# Fitting a nanobody to a patch of strands and loops

How does a binder cover greasy side chains while satisfying the polar groups around them? This site on a putative glutathione-dependent formaldehyde-activating enzyme from Actinomycetes posed that problem, with strands bearing leucine, valine and alanine beside loops rich in polar and acidic residues.

Target: MSTTDTPSSSSPSLSASPRTRTRTGHCLCGSISYRFDAEPVATVVCHCGHCQRHTGSAFSVNVLVPRHSLHVEGTPKTVQTTGVENGNLRDRQFCGDCGTPIFTVLHEQPDLVIVKAGTLDDRTGIEPSAEVWRRRAQDWIAPAAHRPLFEGDLT

Starting nanobody: QVQLQESGGGLVQAGGSLRLSCTTSGFTSSLFLESWFRQAPGEEREFVGAIFVLSDVTYYADSVKGRFTISRDNAKNTFYLQMNSLKTEDTAVYYCAASYFGFALGFKTESPNYWGQGTQVTVSS

Modelled complex:
């Protein structure tokens, strides 16, 4: 059962402007699917070692969305990791049937969830606005011009 | 140390416009969320709107949607609240605020890490 259900009635609205398009996605096998209506509050490239291992790639493209806007069908499996520098817990979620990395839940920012950009049905127009953990980036990946680079996390 | 300073407050007739500015200085960490709150006499401070620094995505309280707009000028370390179609109920002290990543996004008064001193906006009928 997903824990990202109904937003509290006492919270201020985080909904985006009217007419925000709905975005959808799914894992490779389709056992897990999702939708969200809010505009991503950030899209970042993460070079950290945990993102590399979780995705099996040189980096992860993380789309940060308000948690209350994300609706999930199916139940991902979770592995929890601890950040070396600050002890922050991350729940790294993936499909138990096909292995697709799909979400990361941020314990230090419970109002957001990371959606892995590669699982979006429409992947066009994804433009990362920052790179984080740049000191862990593979040497062959040049920094992109025109976006902030963080040697560590956003903080 | 991080400091926030509002400017642009004043007296305006209903239906008019005002632009508030908030200049940020002294920070050594990247800010994640820049926001405006207000407090009318005898009331609790309430959320007005916010902008996410990395995406420029904005969110507004229902009472100001369509009338107020938040924007940023990164080169000047300044963000703005453009207030149009002002009503007498918009009379309040307006505060700018800022948060770094790792704080809850609840648009409550305990969420920001840093606050400005406030600037008075008075809307006369």
């Amino acid at each position: 059962m997903s824990t990202t259900d109904t937003p509290s009635s006492s919270s201020p609205s985080l909904s985006a402007s009217p007419r925000t398009r709905t975005r959808t996605g799914h894992c490779l096998c389709g056992s897990i699917s999702y939708r969200f209506d809010a505009e991503p509050v950030a899209t970042v490239v993460c070079h950290c070692g945990h993102c590399q291992r979780h995705t099996g790639s040189a980096f992860s493209v993380n789309v940060l969305v308000p948690r209350h806007s994300l609706h999930v069908e199916g139940t991902p499996k979770t592995v929890q990791t601890t950040g070396v520098e600050n002890g922050n817990l991350r729940d790294r979620q993936f499909c138990g049937d096909c292995g697709t990395p799909i979400f990361t839940v941020l314990h230090e920012q419970p109002d957001l969830v990371i959606v892995k950009a590669g699982t979006l049905d429409d992947r066009t127009g994804i433009e990362p606005s920052a790179e984080v953990w740049r000191r862990r980036a593979q040497d062959w990946i040049a920094p992109a011009a025109h976006r902030p680079l963080f040697e560590g996390d956003l903080t | 140390q991080v400091q926030l300073q509002e400017s642009g407050g004043g007296l305006v007739q209903a239906g008019g416009s005002l632009r508030l500015s908030c200049t940020t200085s002294g920070f050594t960490s990247s800010l994640f969320l820049e926001s405006w709150f207000r407090q009318a006499p005898g009331e609790e401070r309430e959320f007005v709107g916010a902008i996410f620094v990395l995406s420029d995505v904005t969110y507004y309280a229902d009472s100001v949607k369509g009338r107020f707009t938040i924007s940023r000028d990164n080169a000047k370390n300044t963000f703005y609240l453009q207030m149009n179609s002002l009503k007498t109920e918009d009379t309040a002290v307006y505060y700018c605020a800022a948060s770094y990543f790792g704080f809850a996004l609840g648009f409550k008064t305990e969420s920001p890490n840093y606050w400005g001193q406030g600037t008075q906006v008075t809307v006369s009928s």

Every structure and binding outcome here was computed rather than measured. Numbering is sequential along each chain, not by an antibody scheme. Each variant carried script-chosen mutations to the parent, the best nanobody so far.

## 1. S29->R + S30->G

In the binder's CDR1 loop, S29 had no steady contact and S30 rested on target F150. Once both mutations were introduced, the predicted interaction strengthened, and this variant became the parent. R29 hydrogen-bonded to the backbone of target L149, while G30 only grazed F150 and L154. The new bond may have helped, but neither mutation was tested alone.

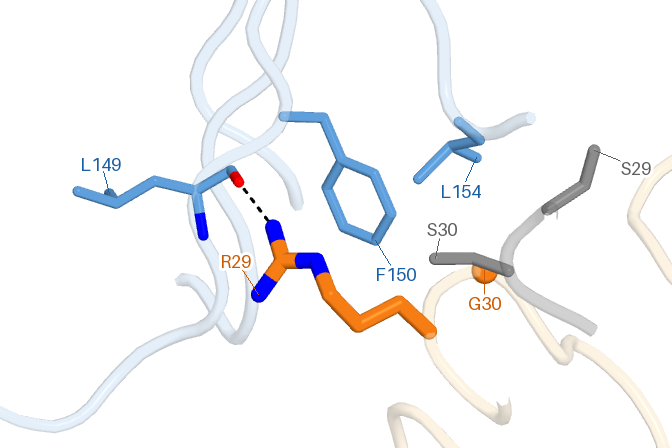
S29->R + S30->G, with old side chains gray, new ones orange, and target L149, F150 and L154 blue. These views use one predicted model apiece and draw its polar contacts as dashes; the text goes by what most predictions agree on, which may be fewer bonds.

## 2. G30->W + L54->Q

G30 grazed the target, while L54 in CDR2 lay against target A42 and A130 and made a backbone hydrogen bond to S129. What followed for predicted binding was severe impairment. No reliable pose emerged. Glutamine may have suited the nonpolar patch poorly, or tryptophan may have lacked room.

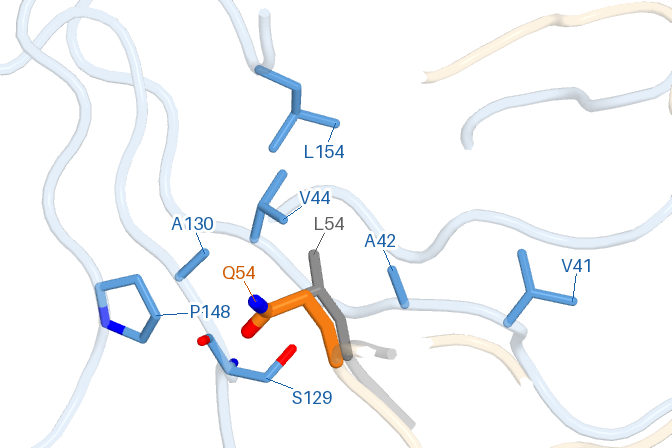
L54->Q overlaid on the parent's pose, near target A42, S129 and A130.

## 3. R29->P + G102->R + F103->A

R29 bonded to target L149, and G102 and F103 in CDR3 brushed target E108 and Q109. The prediction for this trio was strongly unfavorable. The binder could not be placed with confidence, so contacts offered no explanation, though adding proline and replacing glycine both restrict a backbone.

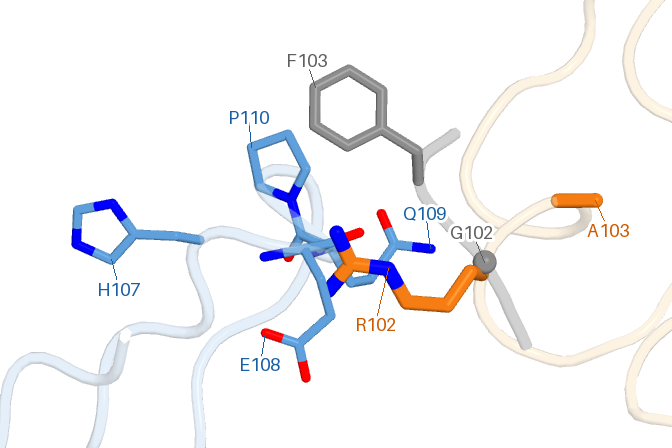
G102->R + F103->A overlaid on the parent's pose, near target E108 and Q109.

## 4. F103->A + A104->P

F103 skimmed target E108 and Q109, and A104 skimmed Q109 and D111. This variant's modelled engagement intensified, making it the parent. A103 made a backbone hydrogen bond to target Q109 and binder F101 reached target L112, although R29 lost its bond. A smaller side chain beside a rigid proline may have settled CDR3.

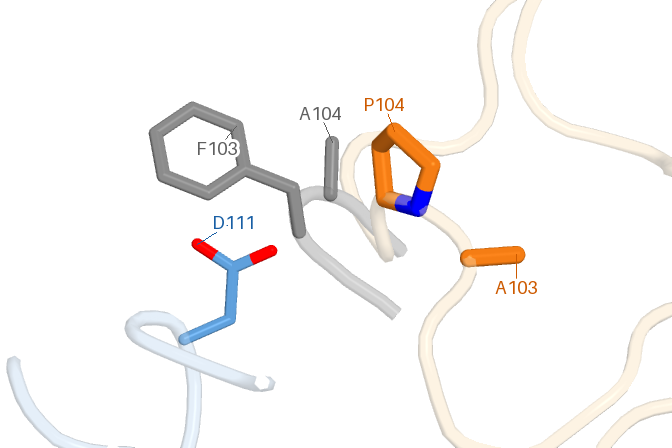
F103->A + A104->P near target D111, with the old binder overlaid on the new pose.

## 5. S99->A + F101->W + S111->D

Neither CDR3 serine had a steady contact, whereas F101 nestled among target L64, E108, Q109, L112, L154 and T155. When these mutations entered the parent, predicted binding declined. W101 reached target L106 but lacked the E108 and T155 contacts and the backbone bond to Q109, suggesting a less complete fit.

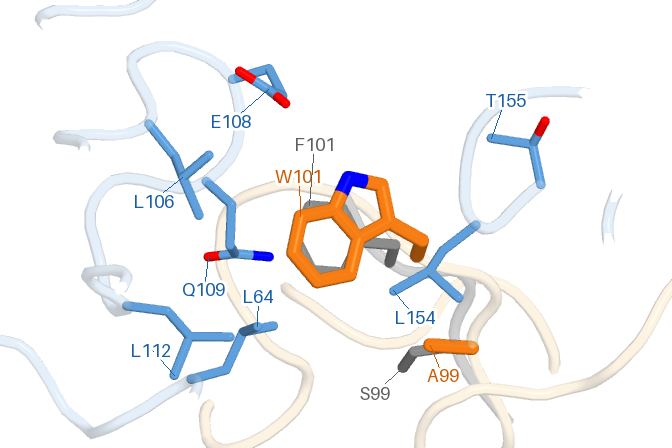
F101->W + S99->A near target L64, L106, L112 and L154.

## 6. D56->G + F101->W + S111->D

The same mutations at 101 and 111 now came with one at D56, a CDR2 residue without steady contact. The predicted interaction strengthened, and all three were carried forward. W101 kept phenylalanine's contacts, added target L106 and hydrogen-bonded to E108.

Tryptophan's broad ring and NH donor plausibly suited a leucine pocket with an acidic rim. Yet variant 5 also had it, so the difference lay in gaining G56, keeping S99, or both.

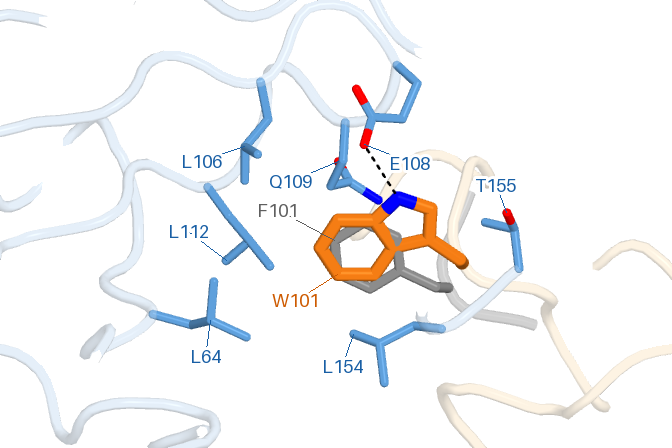
F101->W among target L64, L106, E108, Q109 and L112.

## 7. S55->G + Y59->F + F107->H

In CDR2, S55 bonded to the backbone of target V41, and Y59 touched target L14 and S17. CDR3's F107 covered target P12, S13 and L14. The computed result was a large impairment, with no dependable pose. Removing two hydroxyls and making a ring more polar may have loosened several holds together.

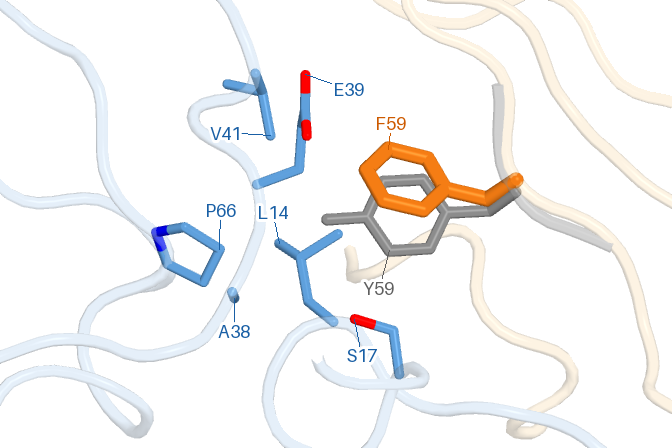
Y59->F overlaid on the parent's pose, near target L14 and S17.

## 8. A103->F + P104->A

This pair reversed variant 4, replacing A103, which bonded to target Q109, and P104, which grazed D111. The prediction was strongly unfavorable. Both positions kept those contacts, but W101 lost both hydrogen bonds and binder L105 left target L14. The alanine and proline probably mattered by positioning their neighbors.

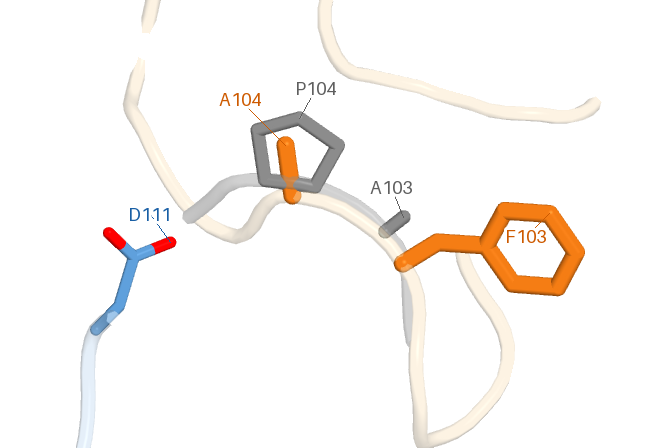
A103->F + P104->A beside target D111.

## 9. G30->S + G102->K

G30 now had no steady contact, and G102 lightly touched target E108 and Q109. Modelled engagement faded sharply. S30 met target F150 and K102 made a backbone bond to Q109, but W101 and A103 lost their hydrogen bonds. CDR3 may have needed glycine's backbone freedom at 102.

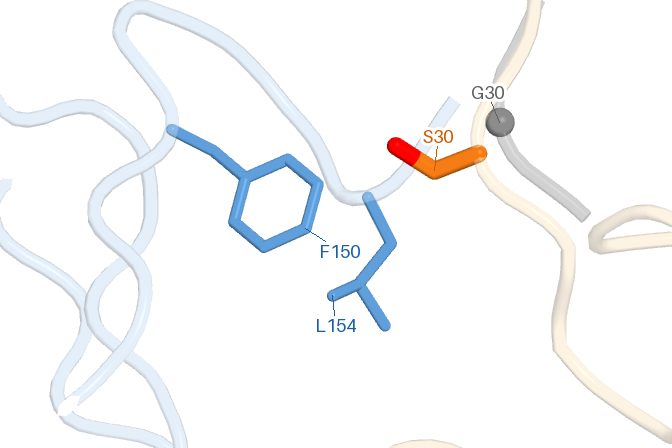
G30->S beside target F150 and L154.

## 10. S99->A + F107->Y

S99 had no steady target partner, while F107 lay across target P12, S13 and L14. With both replaced, predicted binding declined steeply. The pose shifted, Y107 held only L14, and W101 lost its backbone bond, though binder K65 gained a bond to target A16. The added hydroxyl may have fitted poorly, but S99->A, shared with variant 5, was also suspect.

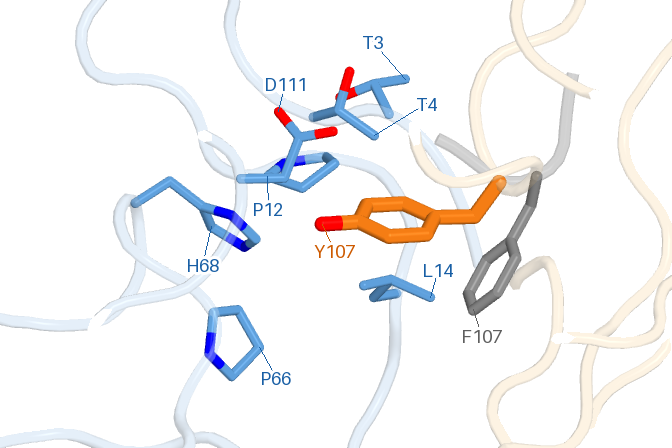
F107->Y near target P12, L14 and P66.

## 11. F52->Y + W101->F

CDR2's F52 touched target L14 and V41, and W101 filled the leucine pocket. Once both changed, the predicted interaction weakened. F101 lost target L106 and E108, and binder positions 52, 59 and 105 all lost target L14. Either loss could have contributed.

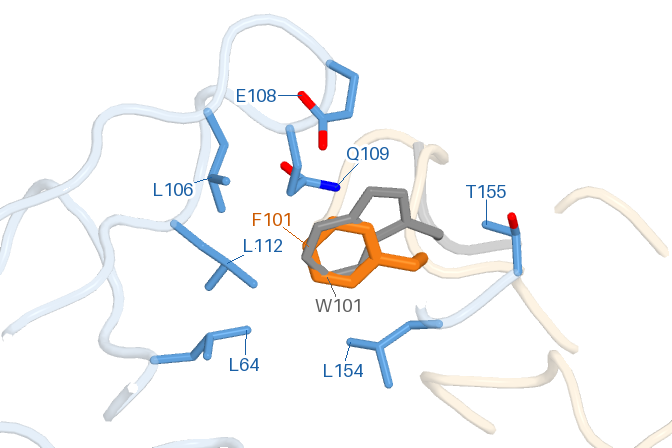
W101->F among target L64, L106, E108 and L112.

## 12. F32->N + L105->A + F107->L

CDR1's F32 touched target L112, L105 spanned target L14, Q109, D111 and L112, and F107 covered target P12 through L14. What followed was a severe predicted impairment, without a trustworthy pose. Shrinking three hydrophobic side chains probably removed too much packing surface.

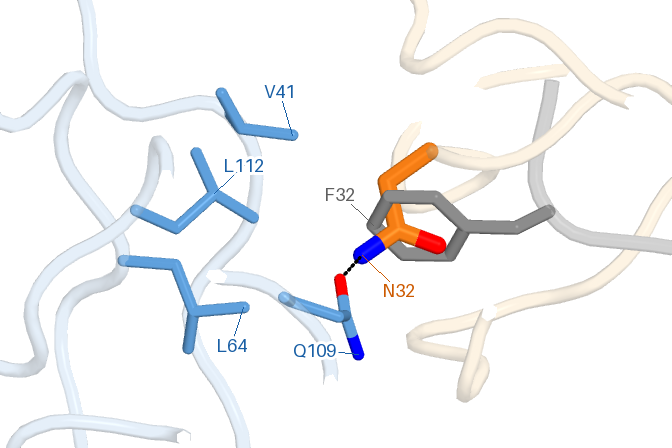
F32->N near target V41, L64 and L112.

## 13. F52->I + W101->R

F52 leaned on target L14 and V41, while W101 sat among the leucines and bonded to target E108. The computed effect was highly unfavorable, leaving the pose uncertain. Arginine can pair with glutamate, but burying its charge may have been costly, as may losing the ring at 52.

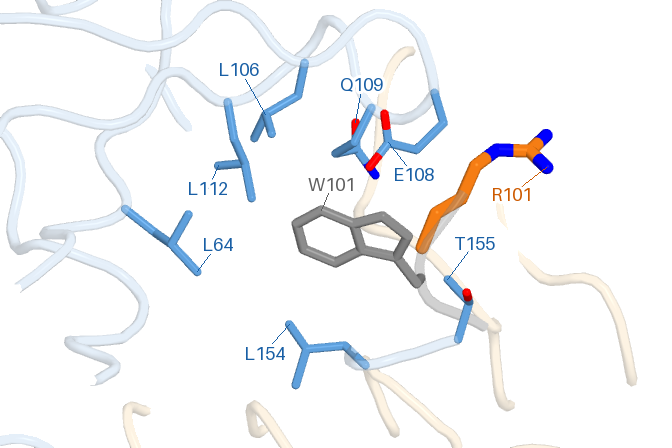
W101->R overlaid on the parent's pose, near target L64, L106 and E108.

## 14. F52->Y + G106->A

F52 contacted target L14 and V41, and CDR3's G106 brushed target D111. This variant's predicted engagement faded. The pose shifted, and binder positions 52, 59 and 105 again lost target L14. That echo of variant 11 pointed toward tyrosine's hydroxyl, without isolating it.

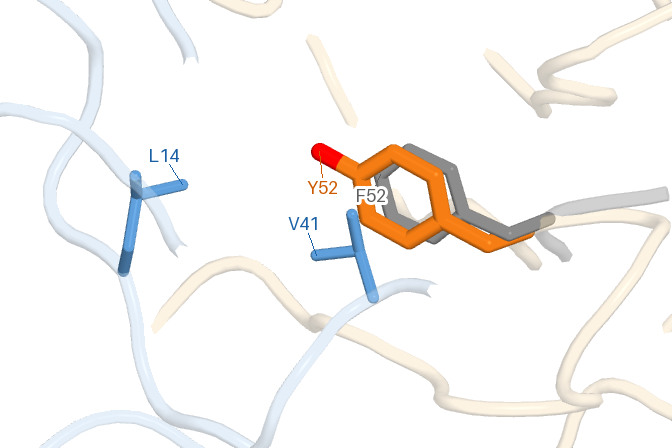
F52->Y beside target L14 and V41.

## 15. L54->I + Y59->R + A103->V

L54 touched target A42, A130 and L154, Y59 met target L14 and S17, and A103 bonded to target Q109. With these mutations, expected binding fell sharply, and no credible pose remained. Branching near the backbone at 54 and 103, or a new charge at 59, may have spoiled the fit.

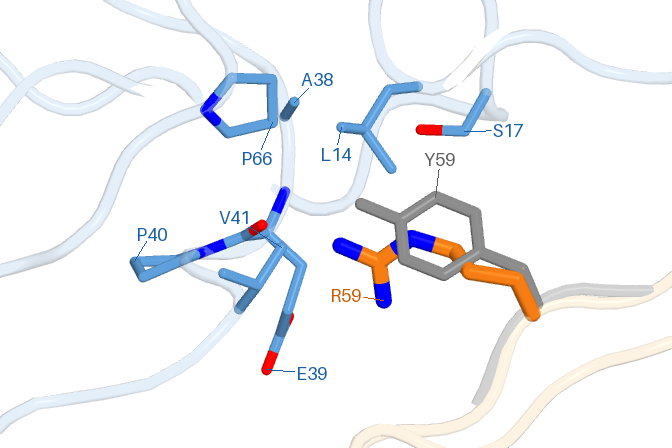
Y59->R overlaid on the parent's pose, near target L14, S17 and E39.

## 16. P104->G + L105->I

P104 grazed target D111, while L105 bridged target L14 and the stretch around D111. Once both were replaced, the predicted interaction weakened greatly. I105 kept its backbone bond to D111, but both it and binder F52 lost L14. A looser loop or the altered side-chain shape could have broken the bridge.

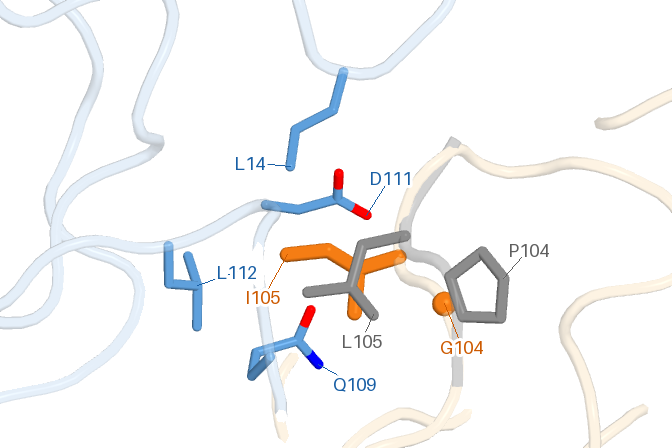
P104->G + L105->I near target L14, Q109, D111 and L112.

## What the predictions favored

Variant 6 was the best design, with a confidently modelled interface and far better predicted binding than the start. It carried S29->R + S30->G + D56->G + F101->W + F103->A + A104->P + S111->D.

Final nanobody: QVQLQESGGGLVQAGGSLRLSCTTSGFTRGLFLESWFRQAPGEEREFVGAIFVLSGVTYYADSVKGRFTISRDNAKNTFYLQMNSLKTEDTAVYYCAASYWGAPLGFKTEDPNYWGQGTQVTVSS

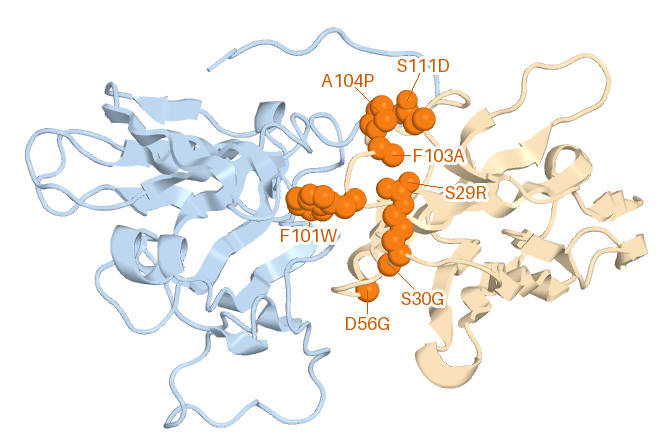
The final complex, with the target pale blue, the binder pale orange and side chains changed from the start as orange spheres.

The predictions favored a large aromatic at binder position 101, preferably tryptophan, which met the target's leucines and bonded to E108. Beside it, they favored a compact G102, A103 and P104 segment, with backbone bonds from CDR3 to target Q109 and D111.

They also favored broad hydrophobic cover: binder F52, Y59, L105 and F107 around target L14, F32 on target L112, and L54 on target A42, A130 and L154. Binder S55 added a hydrogen bond to the backbone of target V41.

Because mutations came in groups, individual blame remained uncertain. Still, the predictions argued against shrinking these hydrophobic residues or making them charged or strongly polar, adding hydroxyls at 52 or 107, replacing S99 with alanine, and putting bulk at 102 or 103.